The target is a C-type cytochrome from Oxalobacteraceae, with the sequence: MKGDPVAGKAKLEAERCLECHDQQGSELSQGAINKFATLSGQQADYIIKQVHDFREGKRRYDFMAMMAKSLTEQDLVDIATYFGSQPKMQNDKGGENSRASLLYDAGDATRNIAACTSCHGKNGEGQKIGNIIYPAIAGQQWNYLDQQLRNWRSGERNNSVGNVMNNAAKLLTDEEIDLLSHYISGL

The starting design is a 69-residue minibinder, with the sequence: MSLEELKKRRQELGDLFFDLFMEYVKRAEAKGVSLNGNPSPEYQEAMRQLGALIAKIAALKAEIARRKQ

Predicted complex (target, then binder):
Amino acid sequence: MKGDPVAGKAKLEAERCLECHDQQGSELSQGAINKFATLSGQQADYIIKQVHDFREGKRRYDFMAMMAKSLTEQDLVDIATYFGSQPKMQNDKGGENSRASLLYDAGDATRNIAACTSCHGKNGEGQKIGNIIYPAIAGQQWNYLDQQLRNWRSGERNNSVGNVMNNAAKLLTDEEIDLLSHYISGL
Amino acid sequence: MSLEELKKRRQELGDLFFDLFMEYVKRAEAKGVSLNGNPSPEYQEAMRQLGALIAKIAALKAEIARRKQ
């Protein structure tokens, strides 16, 4: 099924997707607890998979599950194509930290924490290897990243292929999650 | 209803859905409460109302799509 980014723009405006998923993410995402992802420049296939996972209950967030049920497949493909065509996510430079960059670049073999670069790229740009989509994470909202890392660590989120994100997050400390989230958001 | 009237009604319900959701988000943030996994009666009622709206929106979108064929 082929995506039409012009139709996608009109559809996401009618669905009001940017109320939560604007590049800034800021209007509904002002609170520390209820932060939503920026989608600008995210791989269209990743967005499509996440909406399917919400619809099917494989990823839990009641509001997105409701929205996912309201979208036709063509709507989803068009909207995802539009977001994928937008400029990549950006956030304020900040969060430089040698512990965070070392953990990001090299992981920690003593705890079986894989390097984030091996999947998400040196600059957090994401990639697709075979059928597996590693999302862009550079420039994402830091408190969204923090919440997702905690959700993978706890198992609340478990929709990654082969539980790869659960395994990566399992032994991260609260401090390391905070440092990584700010570091990645600044990439 | 005409196609344009269906589209207008679909948009009106979509706006209502988002306005109700925005109100709940603001109240939840003021209380320090996560939206996801919150079992309170207030949360359950909000989700029921939002769910009913989404069902109506989905039905309108299906009818709109049928008429475009």

The binder presents two helices joined by a loop. Its first helix meets the target's charged E15, R16 and E19 and nonpolar L28, F63 and M67. Its loop lies against the target's N34 and Y61, and its second helix runs past the target's D62, M66 and S70. All structures and binding outcomes described here are computed predictions, not measurements.

## Mutant 1: M22K, K31A and E45D

In the binder's first helix, M22 rests against the target's L28, while K31 and the second helix's E45 have no lasting target contact. As a result of these mutations, predicted affinity is neither gained nor lost. K22 still meets L28, probably through its hydrocarbon stem, though its charge lies near the target's like-charged R16. A31 and D45 make no contacts, and the starting design is retained.

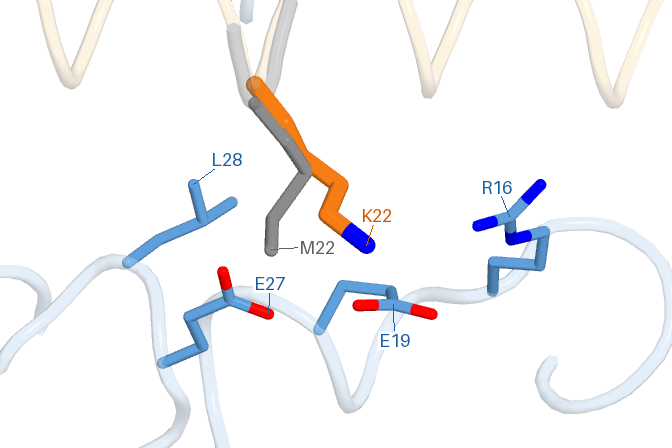
M22K near the target's R16, E19, E27 and L28, with the old side chain gray, the new one orange and target residues blue. Throughout, dashed lines are the polar contacts of just the one model drawn; the discussion ignores those that don't recur across predictions.

## Mutant 2: M22W

Tryptophan now replaces the same methionine beside the target's L28. This variant's predicted binding is on par with that of the starting design, which stays. W22 lies against the target's E19, C20, L28 and F36 and hydrogen-bonds to E19. However, the binder's Q11, D15 and D19 lose polar contacts with the target's A14 and R16, which may cancel the benefit.

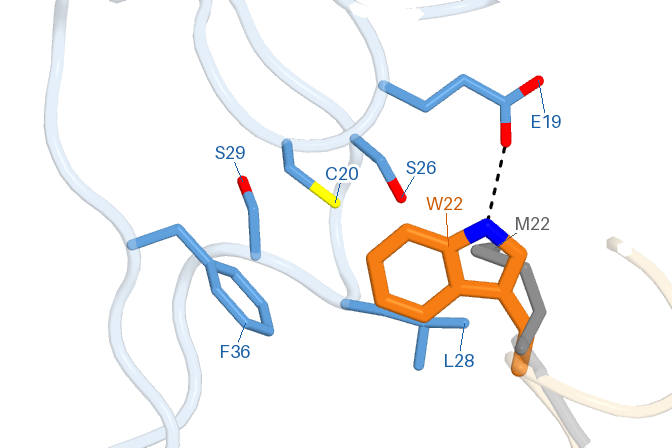
M22W with the target's E19, C20, L28 and F36.

## Mutant 3: Y43R

The binder's Y43, in the second helix, hydrogen-bonds to the target's D62. In silico, Y43R should lower affinity, and it is dropped. Arginine forms a salt bridge with D62, but the target's F63 exchanges the binder's F17 and F18 for Y24 and L50. This rearranged packing may cost more than the charge pair supplies.

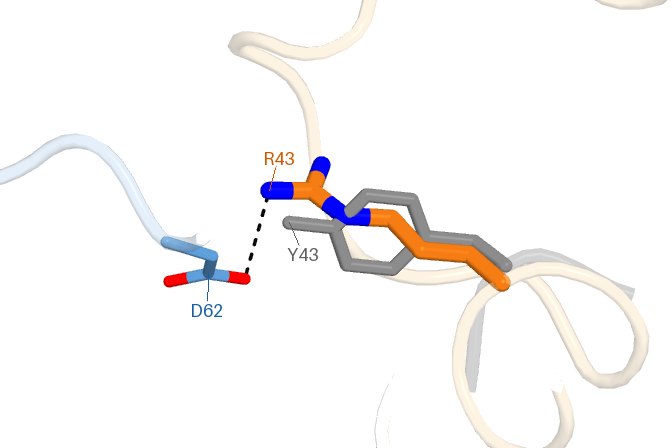
Y43R with the target's D62.

## Mutant 4: R10H

Early in the binder's first helix, R10 forms a salt bridge with the target's E15. With R10H present, the binder's hold is predicted to loosen, so arginine stays. Histidine, shorter and mostly uncharged, finds no stable partner, and the binder's Q11, D15 and D19 lose bonds to the target's A14 and R16. The arginine probably secures this whole polar patch.

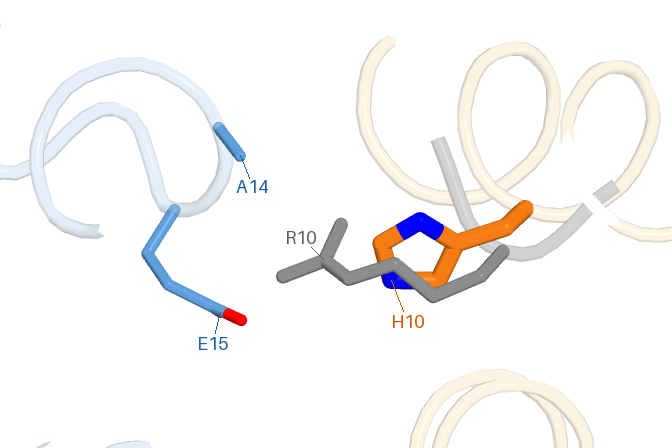
R10H with the target's A14 and E15.

## Mutant 5: A58I

The binder's A58, in the second helix, makes no persistent contact with the target. As a result of A58I, predicted affinity is gained. Isoleucine reaches the target's K69 and S70, apparently covering surface that alanine is too small to touch. This mutant becomes the best design so far.

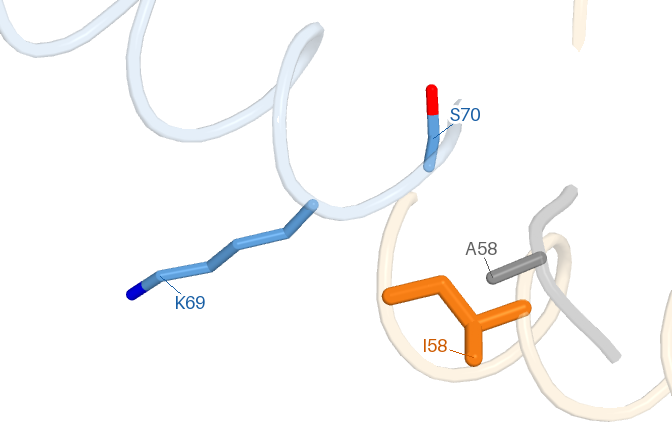
A58I with the target's K69 and S70.

## Mutant 6: M22R

The binder's M22, still against the target's L28, is changed to arginine. Binding is modelled as comparable to that of the best design so far, and methionine is kept. R22 preserves the L28 contact and pairs with the target's E19, while the binder's F18 gains the target's M67. Yet R22 also approaches the target's positive R16, which loses its salt bridge to the binder's D19, so the effects plausibly balance.

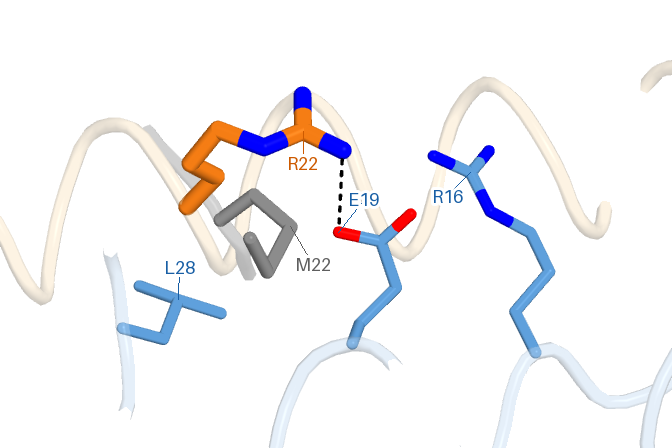
M22R with the target's R16, E19 and L28.

## Mutant 7: I54M

One helical turn from I58, the binder's I54 contacts the target's M66. In silico, I54M should raise affinity. Methionine touches both M66 and the target's S70, suggesting that a longer, flexible side chain fits this surface more closely than a branched one. The best design so far now carries A58I and I54M.

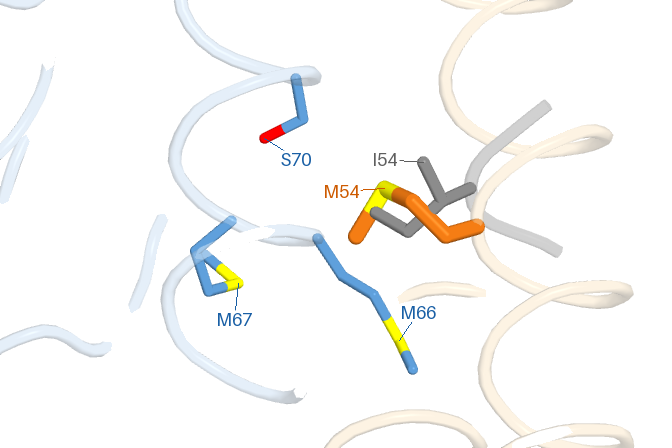
I54M with the target's M66, M67 and S70.

## Mutant 8: F18K, D19E and E29L

All three positions lie in the binder's first helix. F18 sits against the target's R16, E19 and F63, D19 pairs with R16, and E29 hydrogen-bonds along the target's A32–N34 loop. With these mutations, the binder's hold is expected to loosen greatly, and none is kept.

The binder shifts on the target. K18 pairs with the target's E15, E19 of the binder has no partner, and L29 meets the target's L28, N34 and F36. The binder's R10 and D15 lose their salt bridges, and its F17 leaves the target's F63. Losing aromatic packing while disturbing the charge pairs is a likely cause, though no single mutation can be blamed.

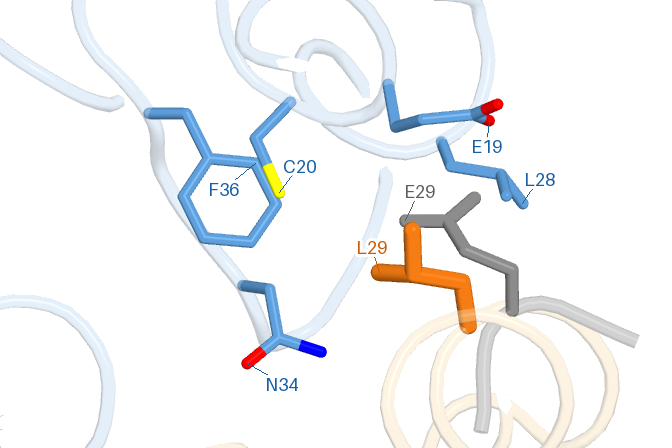
E29L with the target's L28, N34 and F36, the old binder superimposed on the new pose.

## Mutant 9: V25I

The binder's V25, in the first helix, touches the target's L28. V25I brings neither gain nor loss in computed affinity and is not adopted. Isoleucine additionally reaches the target's N34 and F36, and the binder's L35 meets the target's Y61. The contacts do not explain why this extra packing yields nothing.

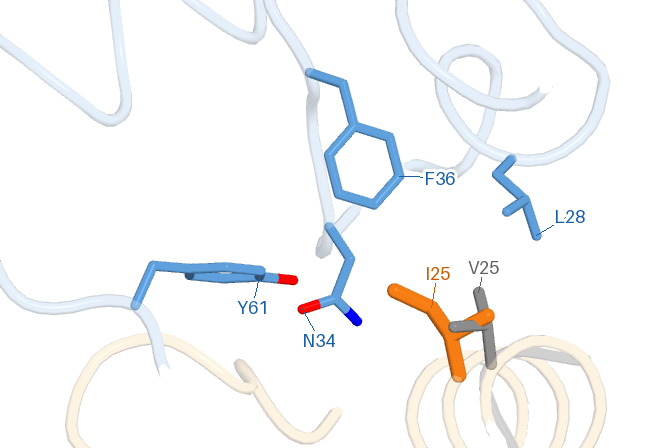
V25I with the target's L28, N34, F36 and Y61.

## Mutant 10: E29D, I58S and K61L

The binder's E29 bonds to the target's A32–N34 loop, and I58 covers the target's K69 and S70. The binder's K61 pairs with the target's E15 and hydrogen-bonds to the S70 backbone. This variant's predicted binding is far weaker than that of the best design so far, and it is discarded.

D29 only grazes the loop, S58 makes no contact, and L61 touches S70 without either polar bond. The binder's Y43 and M47 also lose packing against the target's D62 and M66. A weakened second helix is a plausible cause, although the mutations are not separated.

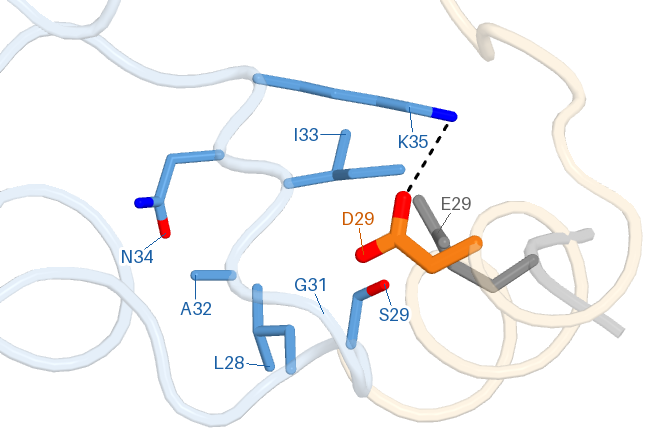
E29D beside the target's L28, S29 and G31–K35.

## Mutant 11: E29D, N36H and L50D

Here the change to the binder's loop-binding E29 accompanies mutations at N36, which brushes the target's Q147 and N151, and L50, which contacts the target's M66. In silico, the combination should raise affinity, and all three mutations enter the best design so far.

D29 gives up the hydrogen bonds but touches the target's A32 and forms a salt bridge with its K35. H36 lies against the target's Y61 and Q147, the binder's L35 gains a backbone hydrogen bond to Y61, and D50 still meets M66. Better seating of the binder's loop may be responsible, but no mutation earns individual credit. E29D evidently makes different contacts in different company.

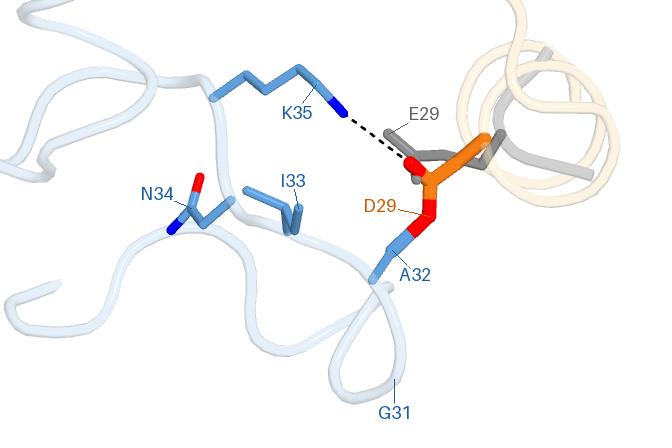
E29D with the target's A32, N34 and K35.

## Mutant 12: V33L

In the best design so far, the binder's loop residue V33 has no regular target contact. With V33L present, the binder's hold is predicted to stay much the same. Leucine likewise finds no partner, which probably explains the result, and valine remains.

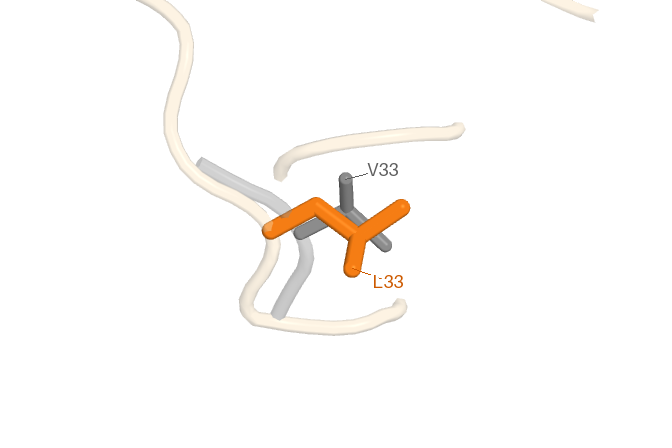
V33L, with no target residue close enough to be drawn.

## Mutant 13: R10G, D15N and Y43Q

The binder's R10 and D15 form salt bridges with the target's E15 and R16, respectively, and Y43 packs and hydrogen-bonds against the target's D62. As a result of these mutations, much predicted affinity is lost, and they are set aside.

G10 and Q43 lose their contacts, while N15 keeps only a backbone hydrogen bond to R16. The binder shifts, parting its D29 from the target's K35 and its H36 from the target's Y61. The joint loss of several anchors is the likely reason, consistent with the single mutations at positions 10 and 43.

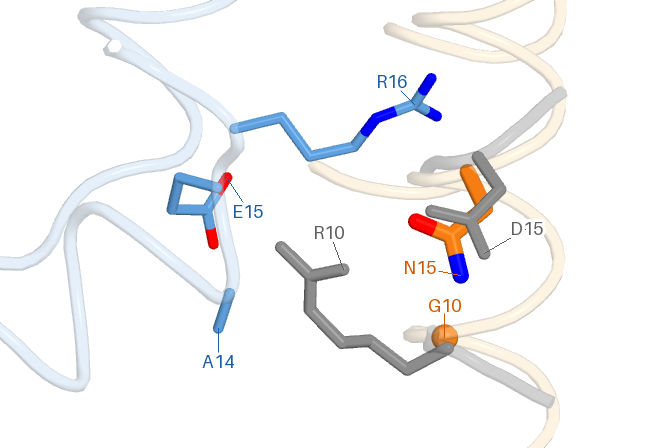
D15N and R10G with the target's A14, E15 and R16.

## Mutant 14: L20I, M22K and S40T

The binder's M22 contacts the target's L28, whereas L20 in the first helix and S40 in the loop have no steady partners. Computed binding is level with that of the best design so far, which stands. I20 and T40 remain out of contact. K22 retains L28 and pairs with the target's E19 and E27, but proximity to its R16 and loss of the binder's D29 salt bridge may offset this.

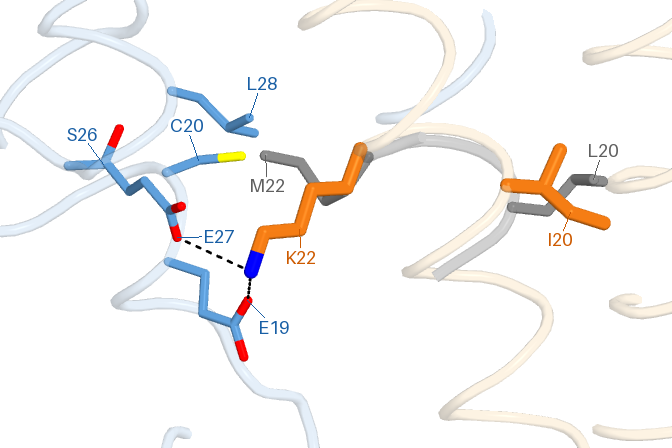
M22K and L20I with the target's E19, E27 and L28.

## Mutant 15: Q11R, K26A and R67A

The binder's Q11 hydrogen-bonds to the backbone of the target's A14, K26 skims the target's L28, and R67 has no lasting contact. In silico, these mutations should not appreciably alter affinity, and they are not carried forward. None of the new residues engages the target, suggesting that the A14 hydrogen bond contributes little.

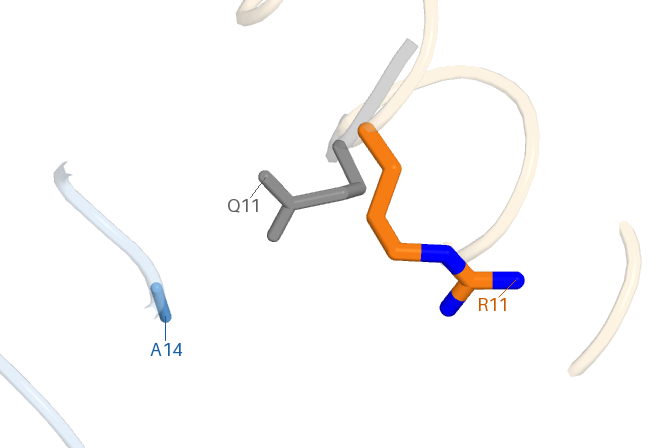
Q11R with the target's A14.

## Mutant 16: M47F

The binder's M47, in the second helix, rests against the target's D62. With M47F present, the binder's hold is predicted to loosen sharply, so methionine stays. Phenylalanine also touches D62, and the contacts leave the loss unexplained. The rigid ring may simply fit poorly.

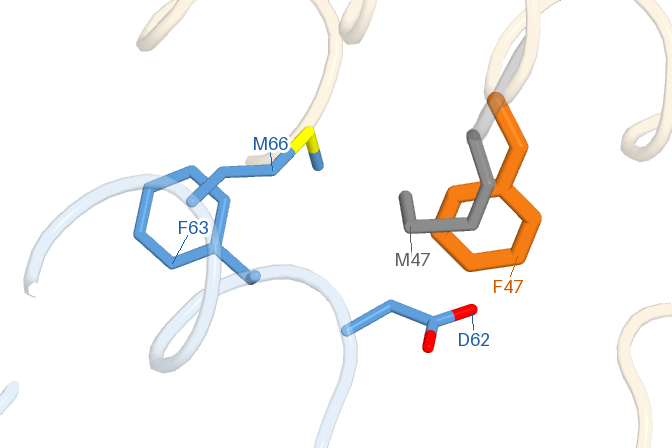
M47F with the target's D62, F63 and M66.

## What the target wants from a binder

The best design overall is mutant 11, carrying E29D, N36H, L50D, I54M and A58I. Its interface is confidently modelled, and it is predicted to bind far better than the starting design.

Its sequence is: MSLEELKKRRQELGDLFFDLFMEYVKRADAKGVSLHGNPSPEYQEAMRQDGALMAKIIALKAEIARRKQ

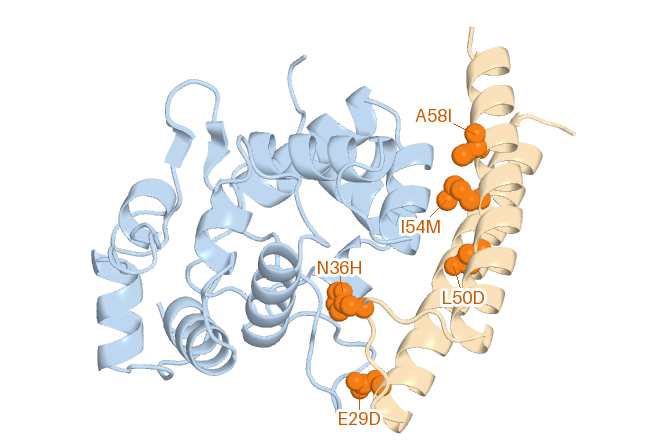
The final complex, with the target pale blue, the binder pale orange and side chains that differ from the start as orange spheres.

The predictions favor an aromatic core, with the binder's F17, F18 and F21 around the target's F63. Beside it, they favor complementary charges: the binder's R10 and K61 for the target's E15, and its D15 and D19 for the target's R16. Support is most direct for R10, since the others are mutated only in combination.

Along the binder's second helix, the predictions favor tyrosine at 43 and methionine at 47 against the target's D62, then methionine at 54 and isoleucine at 58 over the target's M66, K69 and S70. The binder's D29, H36 and D50 are favored as a set, meeting the target's K35, Y61 and M66, respectively.

The predictions argue against shortening the binder's R10, replacing its Y43 with arginine, placing phenylalanine at 47, or removing several anchors together. Binder positions 22, 25 and 33 tolerate the substitutions tried, but added bulk or charge there brings no predicted gain.